User: What surface does this minibinder cover on EspC, an excreted virulence factor of the type VII ESX secretion system from Saccharothrix?

Target: MFTADTGRMRASAKRFRQAGDRVEVASGALAGTEVPGGAFGESGPGPRTAAVLDAAVARRTEGLRRRRHSLADIADRIERDADTYDDTDNANSDDITRAGAQ

Starting binder: MKTKKELIKELFDIVDKEIEETKKHPSFPERFKELLKKFAKTGDAEEFFENYDELEKKDNPTMKKFMKLLKELEEA

Here is the predicted structure of the unmutated complex.
Amino acid sequence: MFTADTGRMRASAKRFRQAGDRVEVASGALAGTEVPGGAFGESGPGPRTAAVLDAAVARRTEGLRRRRHSLADIADRIERDADTYDDTDNANSDDITRAGAQ
Amino acid sequence: MKTKKELIKELFDIVDKEIEETKKHPSFPERFKELLKKFAKTGDAEEFFENYDELEKKDNPTMKKFMKLLKELEEA
């Protein structure tokens, strides 16, 4: 990580955010897909087959939601770090200028 | 044109393959955690996304196929 270039930090945060947004779209699309209990017939192994697939869908959806959270959290953290560097850099520059003028 | 029976078989093949790959290789969540740990140490976003894009490339086609098969099954 380059500590002095907040523009690059913010560009990186944007990449993490965009990756998280793609995951969000995928998790929403998957969560909106339901396996009806009768899709495999209402007797014999049909309901159990639907339940296994429904559980697999739910498990994958939750995994995507966790991935999205991690990507967004990193993006947020990078933005806060960039804000801190900008604030510190501006304050130091202002202090140096003011000290010299005294 | 796939029959309902063929669609069910393909869906279970995907599930079984994911289970088998989890036994043989680090799962996607484990691989993702390792990329995050490395990024935390290096701050190298280009390296992170080179590896992440590769993982996403492997995962996205399987997920798209799974959702497509579920939709076709619903319509069958």
């Amino acid at each position: 990580m380059f500590t002095a270039d907040t523009g690059r930090m913010r560009a990186s945060a944007k990449r993490f955010r965009q990756a998280g947004d793609r995951v969000e779209v995928a998790s929403g699309a998957l969560a909106g897909t339901e396996v009806p209990g009768g899709a495999f017939g209402e007797s014999g192994p049909g309901p159990r087959t639907a339940a296994v697939l429904d559980a697999a869908v739910a498990r994958r959806t939750e995994g995507l939601r966790r991935r999205r959270h991690s990507l967004a959290d990193i993006a947020d953290r990078i933005e806060r770090d960039a804000d801190t560097y900008d604030d510190t850099d501006n304050a130091n520059s202002d202090d140096i200028t003011r000290a010299g003028a005294q | 044109m796939k029959t309902k029976k063929e669609l069910i078989k393909e869906l279970f093949d995907i599930v079984d393959k994911e289970i088998e790959e989890t036994k043989k290789h680090p799962s996607f969540p484990e691989r993702f955690k390792e990329l995050l740990k490395k990024f935390a140490k290096t701050g190298d976003a280009e390296e992170f996304f080179e590896n992440y894009d590769e993982l996403e490339k492997k995962d996205n086609p399987t997920m798209k196929k799974f959702m497509k098969l579920l939709k076709e099954l619903e319509e069958a």

Model: Its three helices cover a mostly helical face of the target, where nonpolar residues such as Phe16, Leu30, Leu53 and Leu71 lie among arginines, including Arg15, Arg22, Arg60 and Arg67. All structures and outcomes here are computed predictions, not experimental measurements. Each mutant is compared with the parent sequence, meaning the best design so far.

User: What happens with the binder swaps Leu36Trp and Glu56Asp?

Model: The pair is strongly disfavored by the calculation. In the parent, Leu36 in helix 2 rests against target Ile74, and Glu56 in helix 3 forms a salt bridge with target Arg22. The mutant has no reliable placement, so its contacts are unknown. Tryptophan may be too bulky, or aspartate too short.

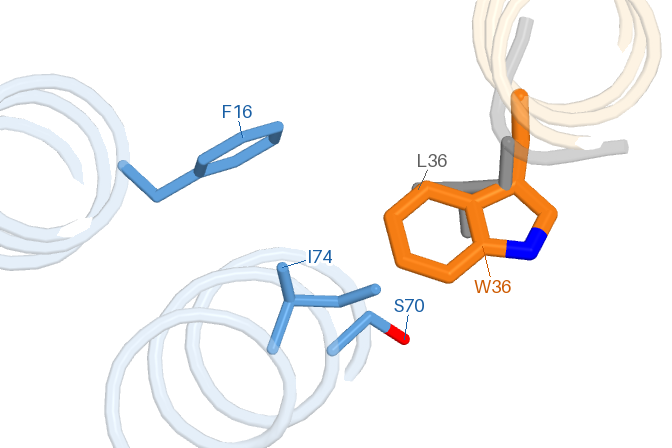
Leu36Trp is shown near target Phe16, Ser70 and Ile74, with the old side chain gray, the new one orange and target residues blue. Throughout, dashed lines are the polar contacts of just the one model drawn; the description keeps to bonds found in a majority of the models.

User: What about Met63Thr, in helix 3?

Model: Predicted binding is improved. Methionine lies against target Ala26, Arg60 and Leu64, whereas threonine gives up that packing and hydrogen-bonds to Arg60. A small polar group apparently suits the arginine's surroundings better than a long nonpolar chain. This mutant becomes the parent sequence.

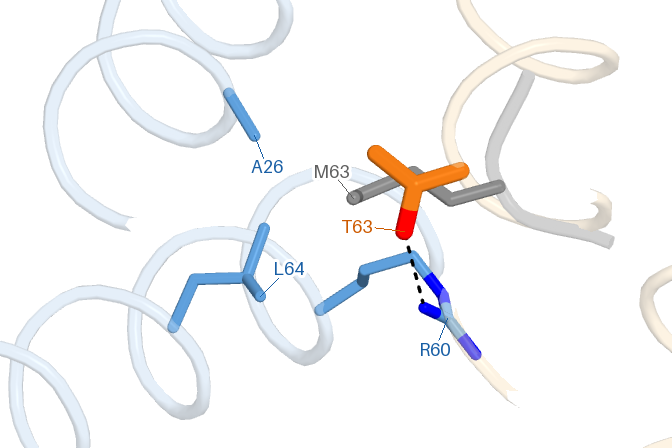
Met63Thr is shown with target Ala26, Arg60 and Leu64.

User: And Pro29Asp together with Phe66Leu?

Model: These swaps are expected to enhance affinity, and both are carried forward. Pro29 in helix 2 has no lasting target contact, but aspartate forms a salt bridge with target Arg66. In helix 3, Phe66 only grazes target Leu30, while leucine settles against it. Either the charge pairing or the closer fit could account for the gain.

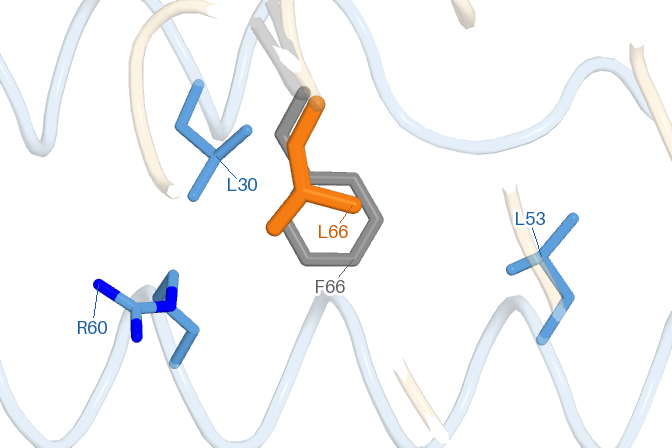
Phe66Leu is shown with target Leu30, Leu53 and Arg60.

User: How does Thr22Glu fare, in helix 1?

Model: Predicted binding is essentially unchanged, so the parent stays. Threonine makes no steady contact, and glutamate reaches target Arg59 to form a salt bridge. Exposed charges are already well solvated by water, which may explain why pairing them adds so little.

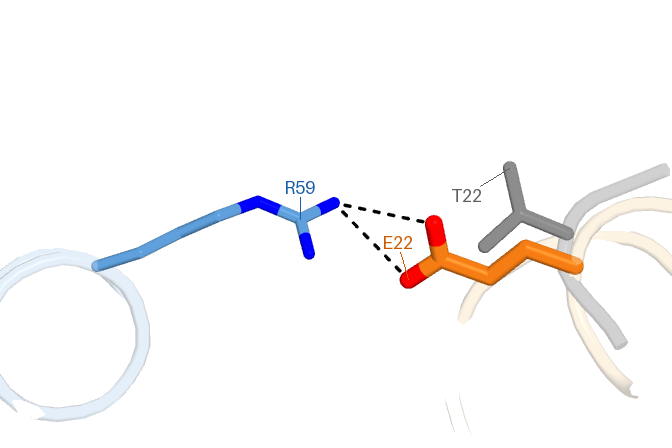
Thr22Glu is shown with target Arg59.

User: What do Leu11Lys and Phe39Ser do?

Model: They are expected to reduce affinity sharply. Leu11 in helix 1 touches target Leu53, and lysine loses that contact. Phe39 in helix 2 spans target Phe16, Ile74 and Ile78, while serine keeps only Phe16. Other contacts shift too: binder Asp44 gains a salt bridge to target Arg8, and binder Glu18 loses its bridge to Arg60. Lost nonpolar packing is a likely cause, though the swaps cannot be judged separately.

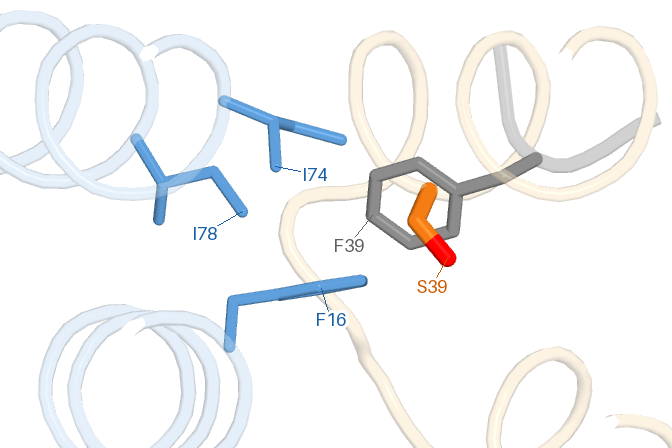
Phe39Ser is shown with target Phe16, Ile74 and Ile78.

User: What is the effect of Ala40Asn, in helix 2?

Model: The calculation has no real preference, and the swap is not kept. Alanine has no regular partner, while asparagine hydrogen-bonds to target Arg77. Elsewhere, binder Phe12 shifts from target Thr49 to Arg48, which also pairs with binder Asp16. These contacts bring no evident net benefit.

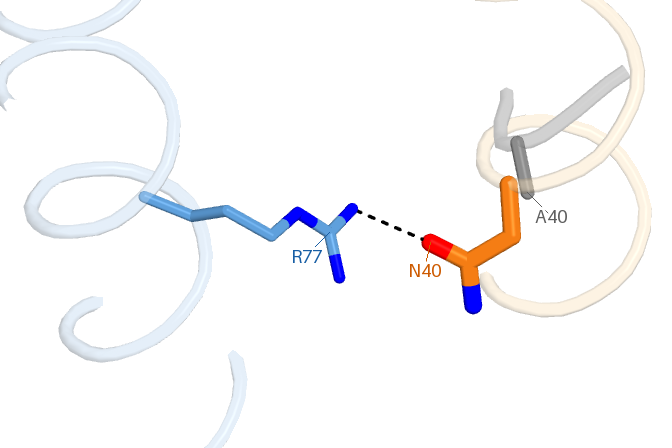
Ala40Asn is shown with target Arg77.

User: How about Phe12Tyr with Phe49Arg?

Model: Predicted binding is greatly reduced. In the parent, Phe12 in helix 1 sits against target Thr49, Val52 and Leu53, and Phe49 in helix 3 covers target Arg15, Phe16 and Ala19. No dependable arrangement emerges for the mutant. Both swaps bring polar groups to nonpolar contacts, and the new arginine might also repel Arg15.

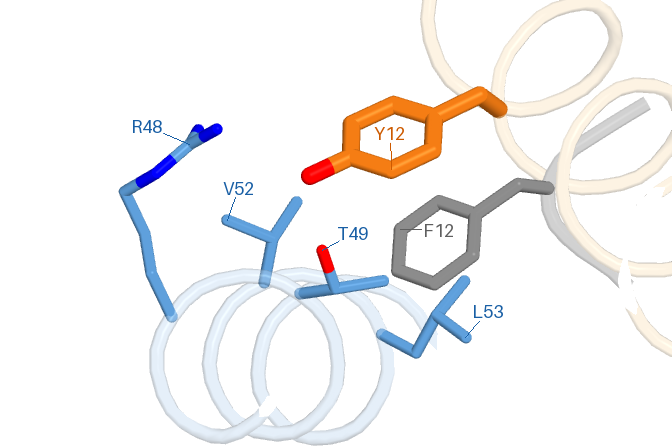
Phe12Tyr is shown with target Arg48, Thr49, Val52 and Leu53.

User: And Tyr52Trp with Asp59Gln, both in helix 3?

Model: The calculation disfavors this mutant heavily. Tyr52 lies along target Arg67, and tryptophan extends the contact to target Val23 and Leu71. However, Asp59 forms salt bridges with target Arg60 and Arg67, whereas neutral glutamine merely brushes Arg60. Binder Thr62 also loses touch with Arg60. The missing charge may outweigh the added packing, or the larger ring may itself fit poorly.

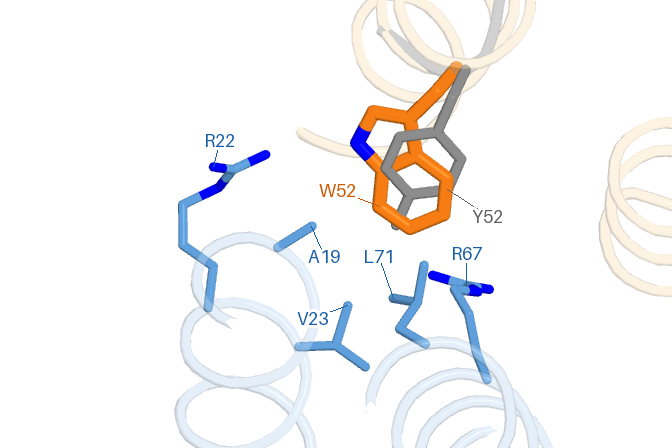
Tyr52Trp is shown with target Ala19, Arg22, Val23, Arg67 and Leu71.

User: What does Phe49Glu do alone?

Model: A large drop in affinity is predicted. The ring's contacts with target Arg15, Phe16 and Ala19 give way to a complex too uncertain to interpret. Glutamate might seem a natural partner for Arg15, but this single swap suggests that nonpolar coverage of the patch matters more.

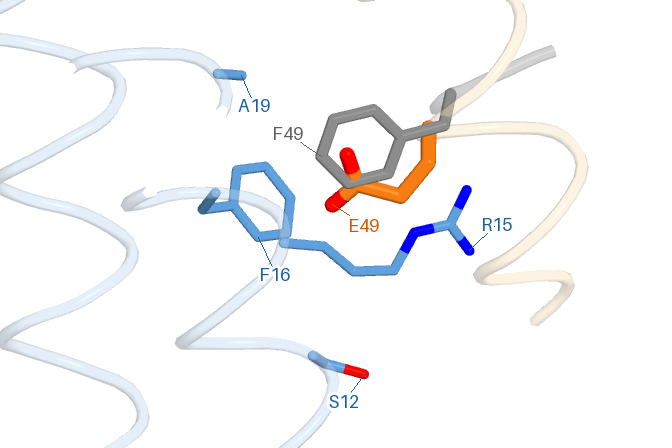
Phe49Glu is laid onto the parent's pose, with target Ser12, Arg15, Phe16 and Ala19.

User: What about Phe49Leu with Asp59Glu?

Model: Predicted binding is reduced. Leucine still contacts target Arg15 and Phe16 but misses Ala19, and glutamate preserves the bridges to target Arg60 and Arg67. Salt bridges appear elsewhere, from binder Asp16 to target Arg48 and binder Asp29 to Arg67, while binder Phe39 leaves target Ile78 and binder Thr62 leaves Arg60. Leucine may cover too little, or the longer acid may disturb its neighbors.

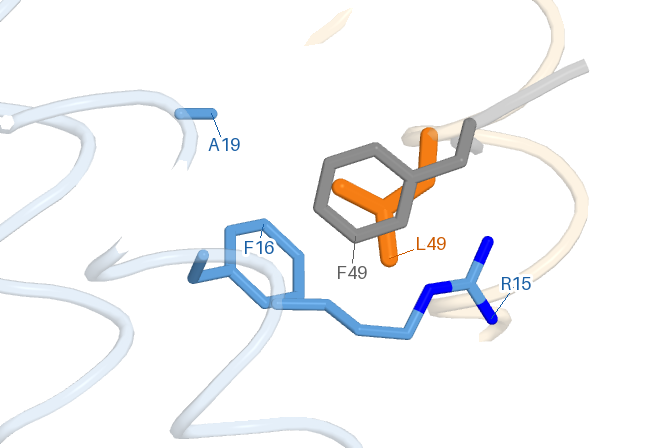
Phe49Leu is shown with target Arg15, Phe16 and Ala19.

User: And Phe49Tyr with Tyr52Glu?

Model: This combination is strongly disfavored by the calculation. The parent's Phe49 covers target Arg15, Phe16 and Ala19, and its Tyr52 lines target Arg67, but the mutant cannot be positioned with any certainty. The added hydroxyl could be hard to bury, or losing the ring at 52 could be responsible.

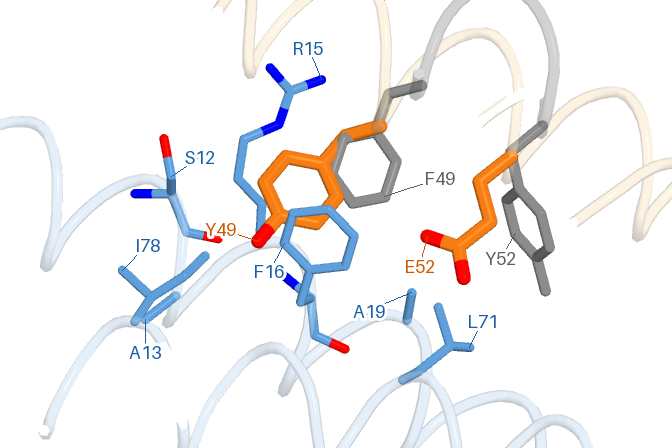
Tyr52Glu and Phe49Tyr are laid onto the parent's pose, with target Ser12, Ala13, Arg15, Phe16, Ala19, Leu71 and Ile78.

User: What comes of Phe28Ser and Met67Ile?

Model: The calculation favors them, and this mutant becomes the parent sequence. Phe28 in helix 2 leans on target Arg67, which serine hardly reaches, and binder Asp29 now bridges to that arginine. In helix 3, isoleucine retains methionine's contacts with target Ala29 and Leu30 and adds Ala26. Binder Ile8 and Leu36 also gain target Ala39 and Ser70, respectively, while binder Phe39 loses Ile78. Serine may free Arg67 for charge pairing, and branched isoleucine may fit more snugly, but neither is tested alone.

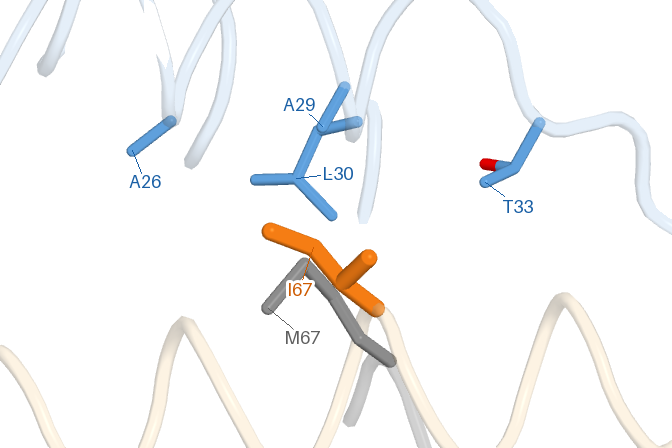
Met67Ile is shown with target Ala26, Ala29, Leu30 and Thr33.

User: How do Phe12Leu and Glu74Ala compare?

Model: Predicted binding stays about level, and the parent is retained. Phe12 now touches target Phe40, Arg48, Val52 and Leu53, while leucine touches Thr49 and Leu53. Glu74 in helix 3 contacts target Thr33 and hydrogen-bonds to the backbone of target Glu34, and alanine does neither. Binder Ile67 also loses target Ala26. The contacts do not explain why these losses cost so little.

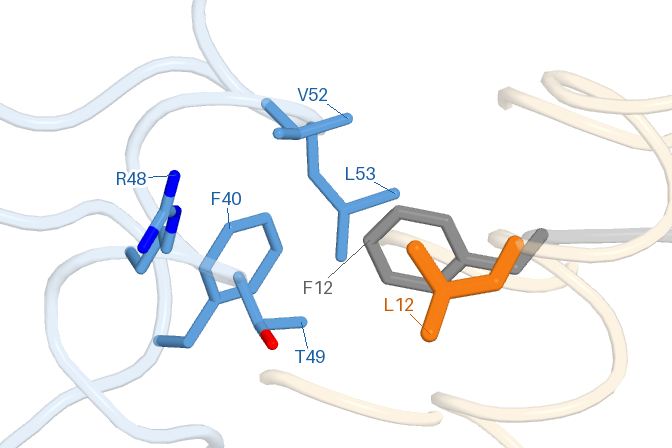
Phe12Leu is shown with target Phe40, Arg48, Thr49, Val52 and Leu53.

User: What does Thr22Glu do in this parent?

Model: Again, predicted affinity hardly moves, and the swap is left out. Glutamate bridges to target Arg59 where threonine has no steady partner. Binder Glu74 gains packing with target Glu34, but binder Asp29 loses target Arg67 and binder Ile67 loses Ala26. In both backgrounds, the new bridge appears dispensable.

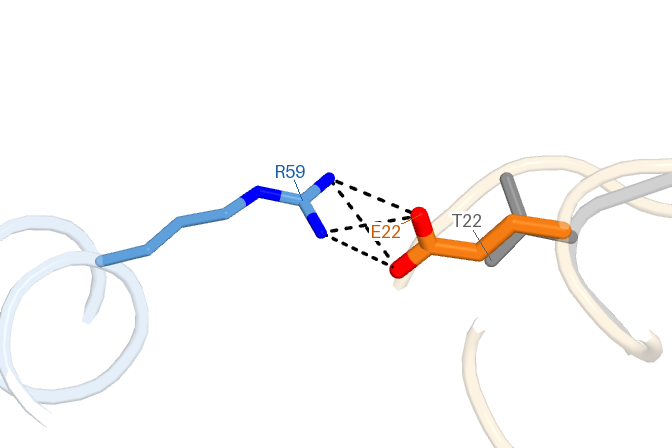
Thr22Glu is shown in this background with target Arg59.

User: And Phe39Tyr?

Model: Predicted binding is effectively unchanged, so phenylalanine remains. Both rings contact target Phe16 and Ile74, although binder Ile67 slips from target Ala26 in the mutant. The site seems to accommodate a hydroxyl without rewarding it.

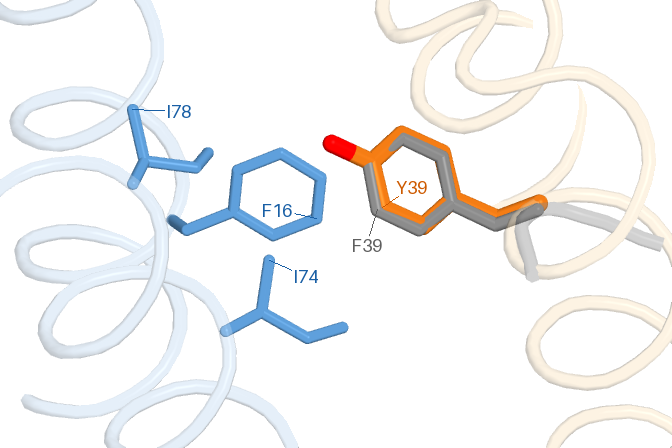
Phe39Tyr is shown with target Phe16, Ile74 and Ile78.

User: What happens with Phe48Tyr and Asp59Ala?

Model: The pair is expected to reduce affinity and is not adopted. Tyrosine in helix 3 keeps Phe48's contacts with target Phe16 and Leu71, but alanine forfeits Asp59's bridges to target Arg60 and Arg67. Binder Tyr52 gains a hydrogen bond to Arg67, yet binder Asp29 loses that arginine, binder Phe32 leaves target Ser70 and Leu71, and binder Lys33 approaches the like-charged target Arg66. Losing the acid is a plausible cause, though the hydroxyl may contribute.

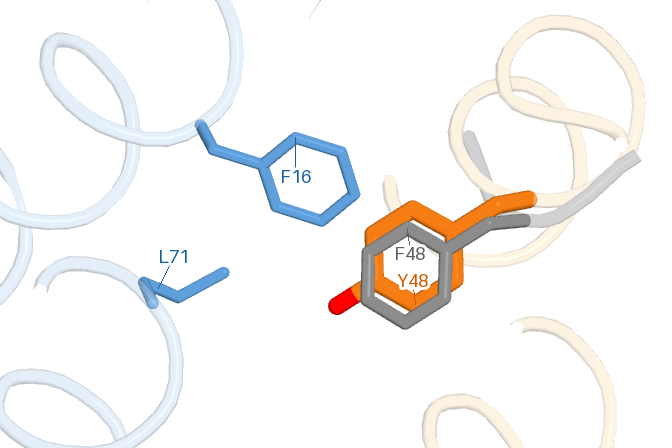
Phe48Tyr is shown with target Phe16 and Leu71.

User: Which design is best overall?

Model: The one carrying Phe28Ser, Pro29Asp, Met63Thr, Phe66Leu and Met67Ile. Its predicted binding is greatly improved over the start, and its interface is modelled with confidence.

Final binder: MKTKKELIKELFDIVDKEIEETKKHPSSDERFKELLKKFAKTGDAEEFFENYDELEKKDNPTTKKLIKLLKELEEA

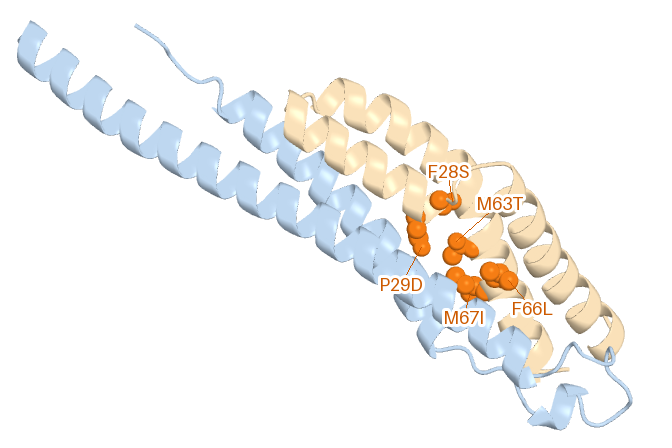
The final complex shows the target in pale blue, the binder in pale orange and side chains that differ from the start as orange spheres.

User: What does this target want from a binder?

Model: The predictions favor nonpolar coverage around target Phe16 and Leu71, supplied by binder Phe32, Phe39, Phe48, Phe49 and Tyr52. Every mutant that replaces Phe49 is disfavored, though only glutamate is tested alone, while position 39 tolerates tyrosine. Binder Leu11 and Phe12 cover target Leu53, with leucine apparently acceptable at 12. Near target Leu30, the favored mutants introduce branched aliphatic side chains at 66 and 67.

Around target Arg60, Arg66 and Arg67, the predictions favor acids and small polar residues: binder Asp29, Asp59 and Thr63, with Ser28 nearby. Of these, only Thr63 is shown to help the prediction by itself. Binder Glu18, Glu46 and Glu56 pair with target Arg60, Arg15 and Arg22, respectively.

The calculations argue against putting a charge at 49 and, less directly, against neutralizing Asp59 or stripping nonpolar side chains from 11 and 39. Extra polar contacts to target Arg59 or Arg77 offer little predicted gain.